A histidine on a β-strand marks the site where this nanobody meets its target, a stress response protein from Enterobacteriaceae. Its ring can both form hydrogen bonds and pack against neighboring side chains.

The target sequence is: MQKKMTVDFANTMHDGASVSLRGNLISHKGEDRYVFRDKSGEINVVIPAAVFDGREVQPDQMINISGSLDKKSAPAVVRVTHLQK

The starting nanobody is: QVQLQESGGGLVMTGGSLRLSCAVSGRGSSKVDMAWFRQAPGKEREFVSGMSSNGVLKYSADSVKDRFTISRDKTKNTVYLQMNSLKPEDTAVYYCAALKPDPIFNRIKPEDVKYWGQGTQVTVSS

Predicted starting complex, target first:
Amino acid sequence: MQKKMTVDFANTMHDGASVSLRGNLISHKGEDRYVFRDKSGEINVVIPAAVFDGREVQPDQMINISGSLDKKSAPAVVRVTHLQK
Amino acid sequence: QVQLQESGGGLVMTGGSLRLSCAVSGRGSSKVDMAWFRQAPGKEREFVSGMSSNGVLKYSADSVKDRFTISRDKTKNTVYLQMNSLKPEDTAVYYCAALKPDPIFNRIKPEDVKYWGQGTQVTVSS
């Protein structure tokens, strides 16, 4: 079982840190960008089409995502490499 | 400016199906998140179903989520609402809507709409 962290804890980590989150995709910001929410807060995520692999997602559906934290620009984003429903 | 033109409304019997179409045109129209709303006589305009511009994020109101499906044909830049198992309470004018940026998909409201279509009447008879 991969260890899950909260969004607010992930925001405290260094640039390039590995993160693993469970929550909801609640908004689309254009292209591959979304807002991800858990009980602790919200974070921007980048999820390439290939990671979805033809799947659709509902905002009330809990999903697991993992990837790397990118703090090179504001606001920070998680660059997602794995998504599990 | 984004322009929206609905079609496909009409009269149908209870239990029947219709597919509504919304032709989407104008600058930036392929990048716009879209929704369908409806308005029954004497009621406020209510959300039916919405979809992100890339089709990945979708949400439908509880009253229709087992029966209605939103989809998009990117080559035609057309949004569809497939309506199955229609009931008399589905009778309404249906509106295609282009959303303002960054909608919260499980709480799409009329205030989140930037451009409305003209509406198409759907009438479900017993």

All structures and changes in binding described here are predictions, not measurements. Residues are numbered sequentially along each chain, without an antibody scheme.

That histidine, His28, meets the binder's Asp33 in CDR1 and Ser52 in CDR2. Further along, CDR2 forms backbone hydrogen bonds with target Val57, while CDR3 reaches target Ile26, Ser27, Lys29 and Pro59. Each design is made from, and compared with, the best so far, called the parent.

The first design combines S53F, N54G and V56I in CDR2. Ser53 grazes target His28, Asn54 hydrogen-bonds to target Tyr34 and the Glu31 backbone, and Val56 rests against target Phe52. The design is predicted to bind much more weakly. Phe53 lies against His28 and Ile56 keeps valine's contacts, but Gly54 loses both hydrogen bonds, a plausible cause that the combination cannot isolate.

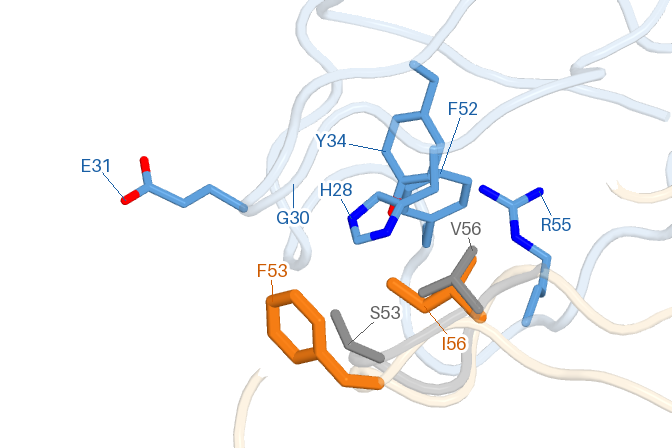
V56I and S53F near target His28, Tyr34 and Phe52, with old side chains gray, new ones orange and target residues blue. In every panel, a dashed line is a polar contact in that particular model; the text goes by what most predictions agree on, which may be fewer bonds.

V56W alone enlarges the valine that touches target Phe52 and pairs with the Val57 backbone. Predicted binding is much tighter, and this design becomes the parent. Trp56 keeps those contacts and extends over target Ala49, Gly54 and Arg55, while binder Asp33 and Asn54 gain contacts with His28. The broad indole probably covers a surface that valine is too small to reach.

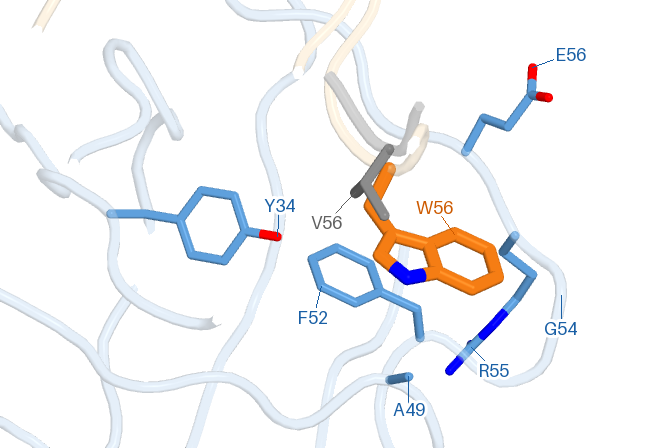
V56W beside target Ala49, Phe52, Gly54 and Arg55.

D33L, L57Y and K58H come together. Asp33 hydrogen-bonds to target His28, Leu57 sits among target Leu25, Ser27 and residues 57 to 59, and Lys58 forms a salt bridge with target Glu56. The set is predicted to be very harmful. No reliable bound arrangement emerges, so the loss cannot be traced to a particular contact.

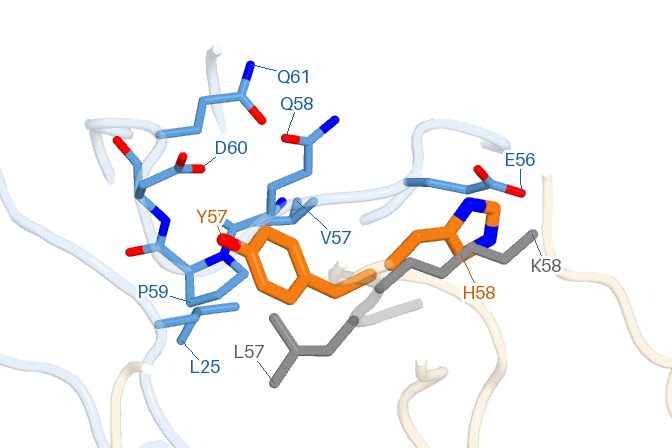
L57Y and K58H, laid onto the parent's pose, near target Leu25, Glu56 and Pro59.

K58T removes the CDR2 charge that pairs with target Glu56. The mutation is predicted to be harmless but brings no gain, so lysine stays. Thr58 hydrogen-bonds to Glu56 and keeps the backbone bond to target Val57, suggesting that a neutral polar contact can stand in for the salt bridge.

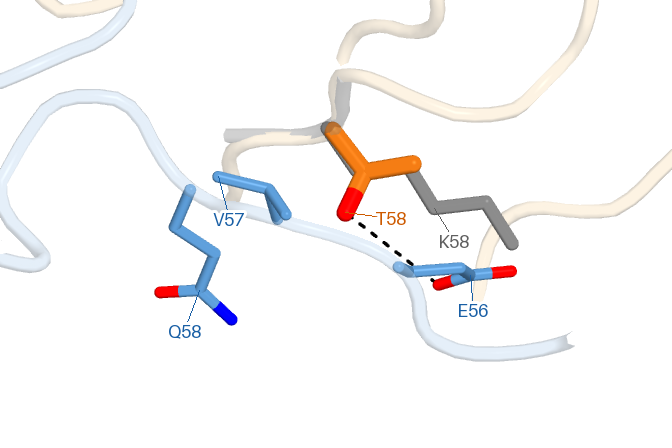
K58T with target Glu56, Val57 and Gln58.

In CDR3, P103A replaces a proline whose backbone hydrogen-bonds to target Ser27. Predicted binding is about the same, and the parent is kept. Ala103 only brushes target Ile26 and Ser27, so neither the ring nor that bond seems to contribute much.

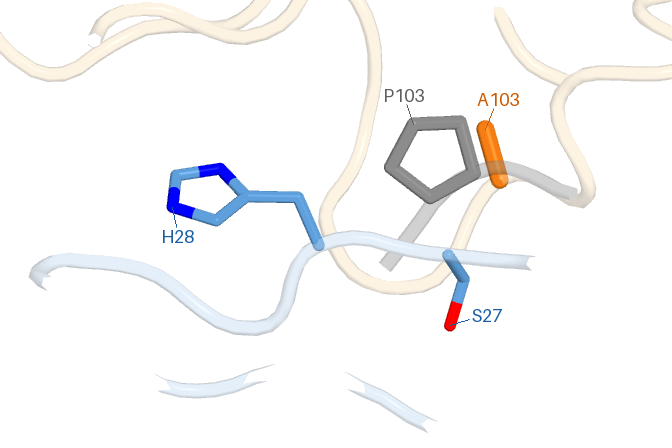
P103A near target Ser27 and His28.

N106L changes a CDR3 asparagine that lies against target Pro59. This design is predicted to bind more tightly and is carried forward. Leu106 touches both Pro59 and target Asp60. A nonpolar side chain probably suits the proline ring better than an amide, which is costly to withdraw from water. The gain comes even though binder Arg107 now lies near the like charge of target Arg37.

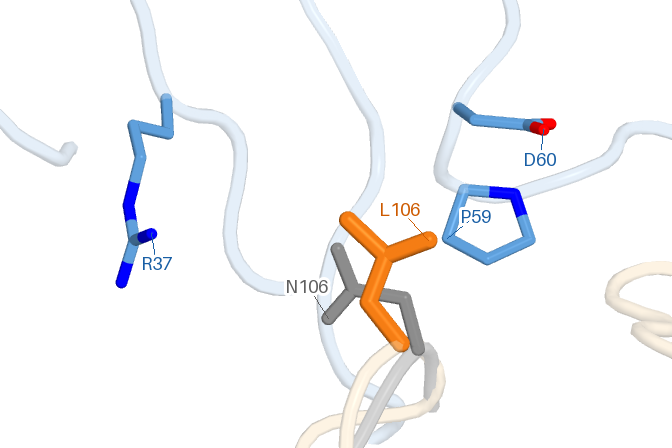
N106L beside target Arg37, Pro59 and Asp60.

L106Y then exchanges that leucine, with its contacts to target Pro59 and Asp60, for an aromatic residue. The exchange is predicted to be neutral, and leucine remains. Tyr106 keeps Pro59, gives up Asp60, reaches target Ile26 and hydrogen-bonds to target Arg37. The new contacts may simply offset what is lost.

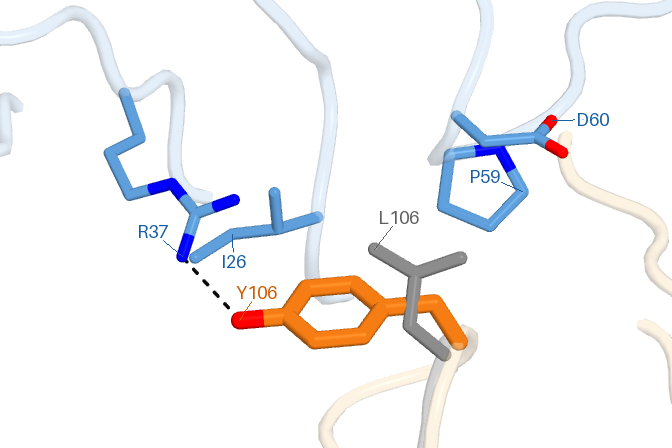
L106Y among target Ile26, Arg37, Pro59 and Asp60.

L57W enlarges the CDR2 leucine lodged against target Ser27, Val57, Gln58 and Pro59. Much weaker binding is predicted. Trp57 spreads along target residues 25 to 28 and onto Tyr34, but loses Val57, and its neighbor Trp56 loses target Arg55. The ring may be crowding a space that leucine already fills, so touching more of the target need not mean fitting it better.

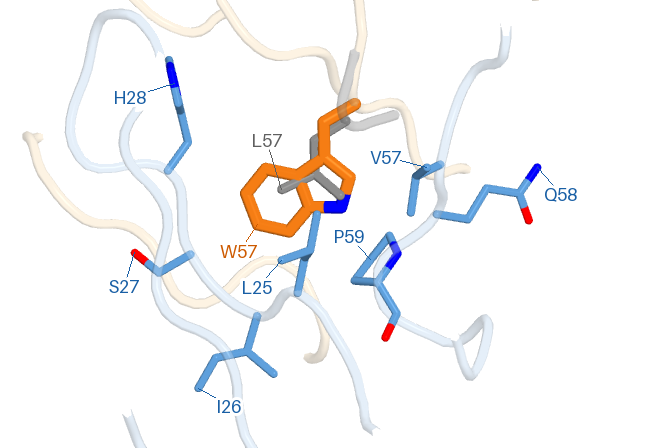
L57W with target Leu25 to His28 and Val57 to Pro59.

D33T alters the CDR1 aspartate that both leans on target His28 and hydrogen-bonds to it. The mutation is predicted to be very harmful. Thr33 makes no lasting contact with the target, probably because its short, branched side chain cannot reach the histidine.

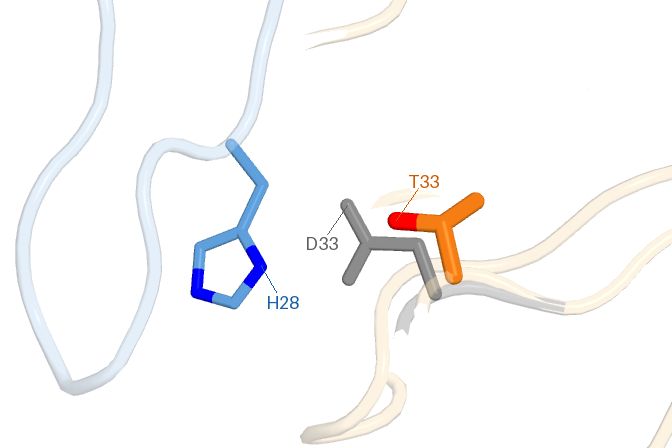
D33T next to target His28.

D33E keeps the charge of the same His28 partner and adds one methylene group. The design is predicted to bind more weakly, though the loss is smaller than with threonine. Glu33 still touches the target histidine and hydrogen-bonds to it, so the contacts do not explain the decline. The longer chain may cost more to hold in position.

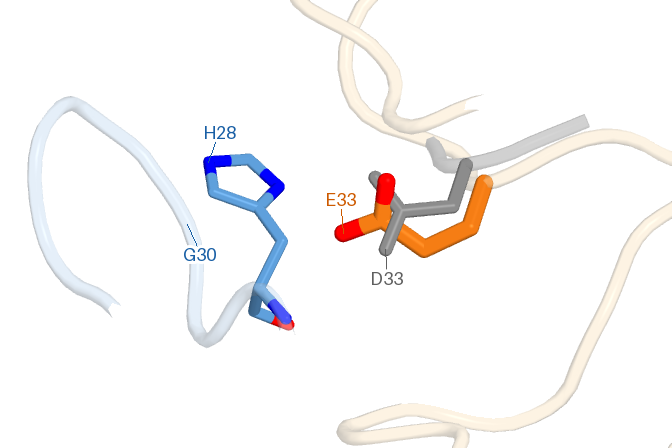
D33E near target His28 and Gly30.

S52N changes the small CDR2 residue that also rests against target His28. Predicted binding is much weaker. Yet Asn52 keeps that contact and adds a hydrogen bond to target Tyr34. The contacts offer no clear cause, although the space may be too tight for an amide.

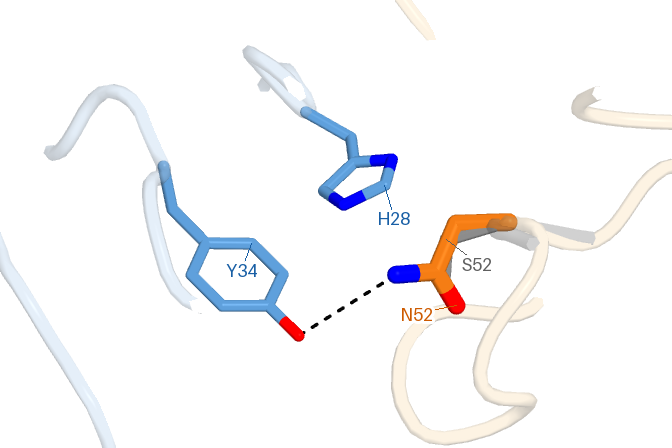
S52N with target His28 and Tyr34.

S52H puts a ring in place of that serine beside target His28. This too is predicted to be very harmful, and the binder has no dependable placement on the target. Both substitutions are consistent with a position that has room only for a small side chain.

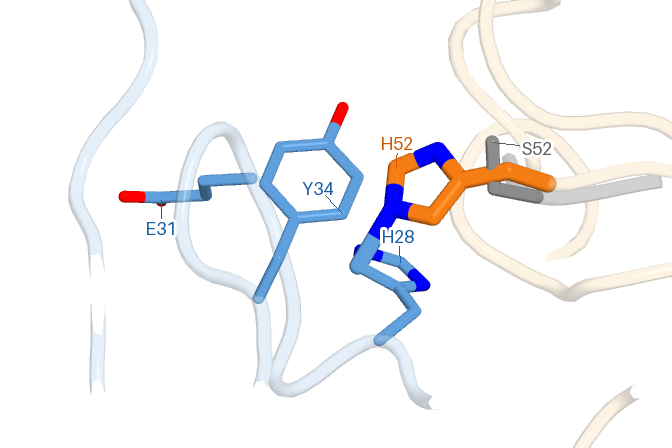
S52H near target His28, Glu31 and Tyr34.

G55S adds a side chain to a CDR2 glycine that only skims target Glu56. Binding is predicted to be essentially unchanged, and glycine is retained. Ser55 is just as peripheral, which probably explains the tolerance.

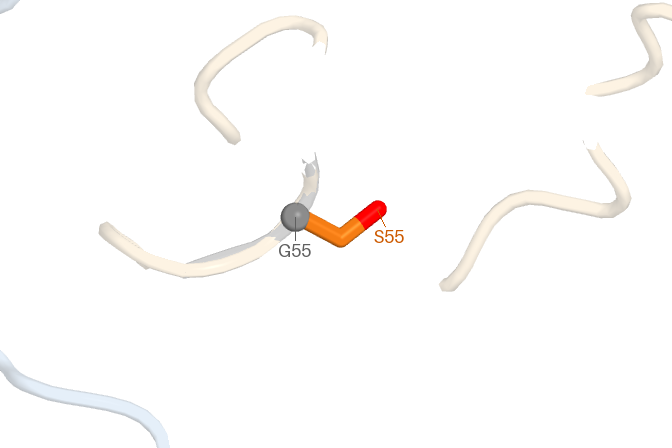
G55S, with no target residue close enough to be drawn.

D33Q, K58H and P103S alter the binder's partners for target His28, Glu56 and Ser27, respectively. Together they are predicted to weaken binding greatly, and no trustworthy complex results. Since positions 58 and 103 have each accepted another residue, suspicion falls on the loss of Asp33, but histidine at 58 has not been tested alone.

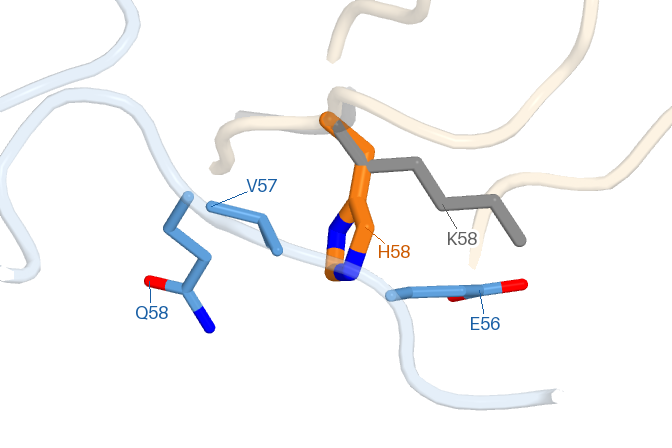
K58H beside target Glu56, Val57 and Gln58.

Another design joins L57N with P103H and I104Y. Leu57 packs between target Ser27 and the loop bearing Pro59, Pro103 bonds through its backbone to Ser27, and Ile104 lightly touches target Ile26 and Ser27. The combination is predicted to bind much more weakly. Asn57 hydrogen-bonds to target Tyr34 and the Val57 backbone, His103 keeps proline's bond, and Tyr104 settles on Ile26 and Ser27. However, binder Lys58 loses its backbone bond to Val57. A polar residue at 57 may disturb that pairing, though the CDR3 mutations could share responsibility.

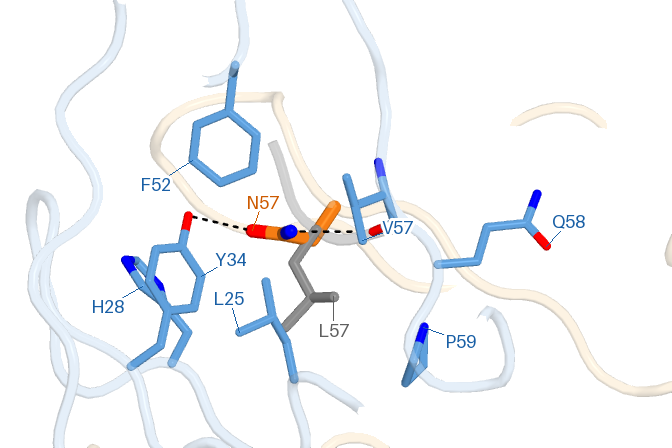
L57N among target Leu25, Tyr34, Val57 and Pro59.

S52Q, G55K and W56M all fall in CDR2, where Ser52 meets target His28, Gly55 skims target Glu56, and Trp56 covers the patch around target Phe52. The trio is predicted to be very harmful and yields no well-defined complex. Crowding at 52 and loss of the indole are both plausible causes.

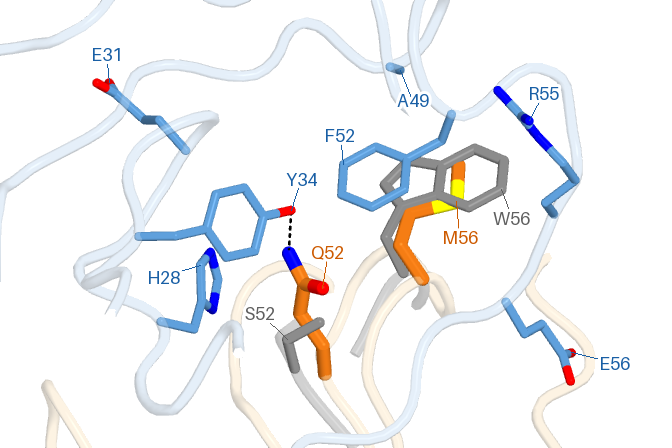
W56M and S52Q near target His28, Tyr34, Ala49 and Phe52.

D102Q neutralizes the CDR3 aspartate that forms a salt bridge with target Lys29. It is predicted to be harmless, without improving on the parent, which stays. Gln102 still lies against Lys29 and keeps a backbone hydrogen bond to target Ser27. As at position 58, the ion pair seems to add little, perhaps because water competes for both charges.

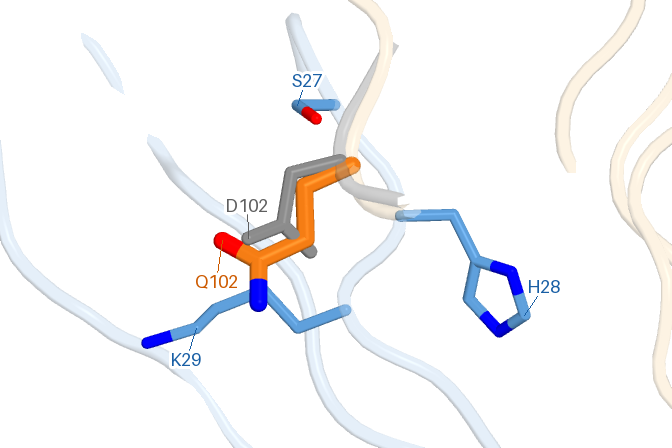
D102Q with target Ser27, His28 and Lys29.

Y59R in CDR2 arrives with P103V and F105Y in CDR3. Tyr59 and Phe105 both touch target Pro59, while the backbones of Pro103 and Phe105 bond to target Ser27 and Ile26, respectively. The set is predicted to be helpful, and all three mutations pass into the parent. Arg59 and Tyr105 preserve the earlier contacts, whereas Val103 only grazes the target strand. Binder Arg107 is no longer close to target Arg37, but that also happens in designs with no gain. The contacts leave the improvement unexplained, and no single mutation can be credited.

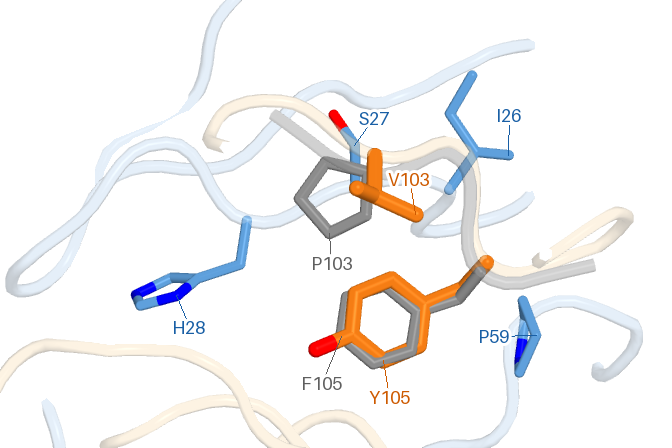
F105Y and P103V near target Ile26, Ser27, His28 and Pro59.

N54D, G55Y and D102L replace the asparagine bonded to target Glu31 and Tyr34, the glycine near target Glu56, and the aspartate paired with target Lys29. The design is predicted to bind much more weakly, and its placement on the target is uncertain. Unlike asparagine, a charged aspartate side chain cannot donate a hydrogen bond, and it may be repelled by target Glu31 and Asp32. The other two mutations could also contribute.

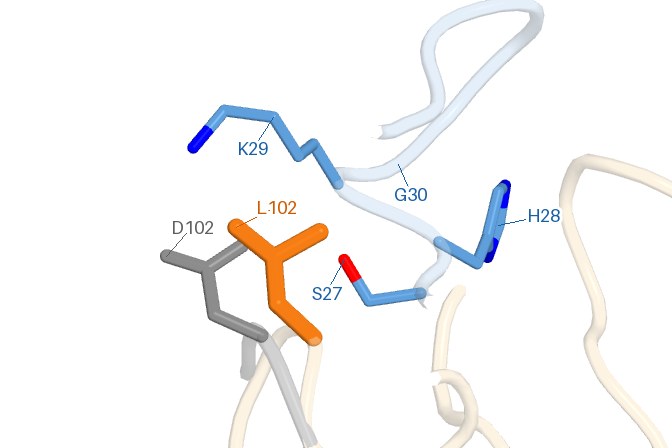
D102L, laid onto the parent's pose, near target Ser27, His28 and Lys29.

The best design overall carries V56W, Y59R, P103V, F105Y and N106L, and is predicted to bind much more tightly than the starting nanobody.

Its sequence is: QVQLQESGGGLVMTGGSLRLSCAVSGRGSSKVDMAWFRQAPGKEREFVSGMSSNGWLKRSADSVKDRFTISRDKTKNTVYLQMNSLKPEDTAVYYCAALKPDVIYLRIKPEDVKYWGQGTQVTVSS

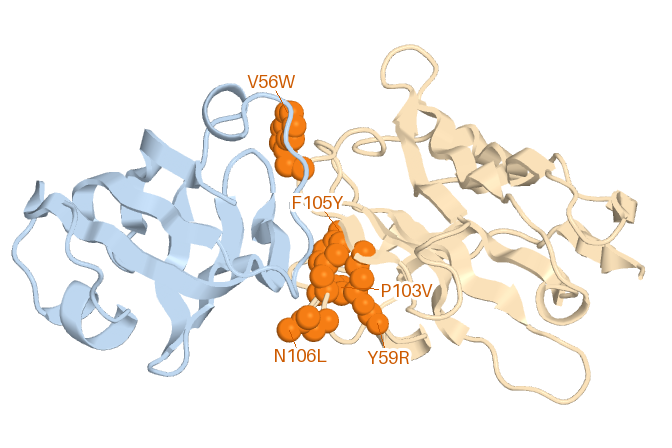
The whole final complex, with the target pale blue, the binder pale orange and the side chains that differ from the start as orange spheres.

The predictions favor a binder that meets target His28 with short polar side chains: aspartate at 33 and serine at 52, with asparagine at 54 bonding to nearby target Glu31 and Tyr34. They favor tryptophan at 56 over the patch around target Phe52, leucine at 57, and intact backbone pairing with target Val57 and Ile26. Against target Pro59, leucine or tyrosine serves at 106, alongside an aromatic residue at 105. Binder Arg59, Val103 and Tyr105 are supported only as a group.

Binder positions 55, 58, 102 and 103 each accept a modest substitution, and either salt bridge can be given up singly with little predicted effect. The changes to avoid are replacing Asp33, even with glutamate, enlarging Ser52, and putting a bulky ring at 57. Designs that replace Asn54 or make position 57 polar are also disfavored, although that evidence comes only from combined mutations.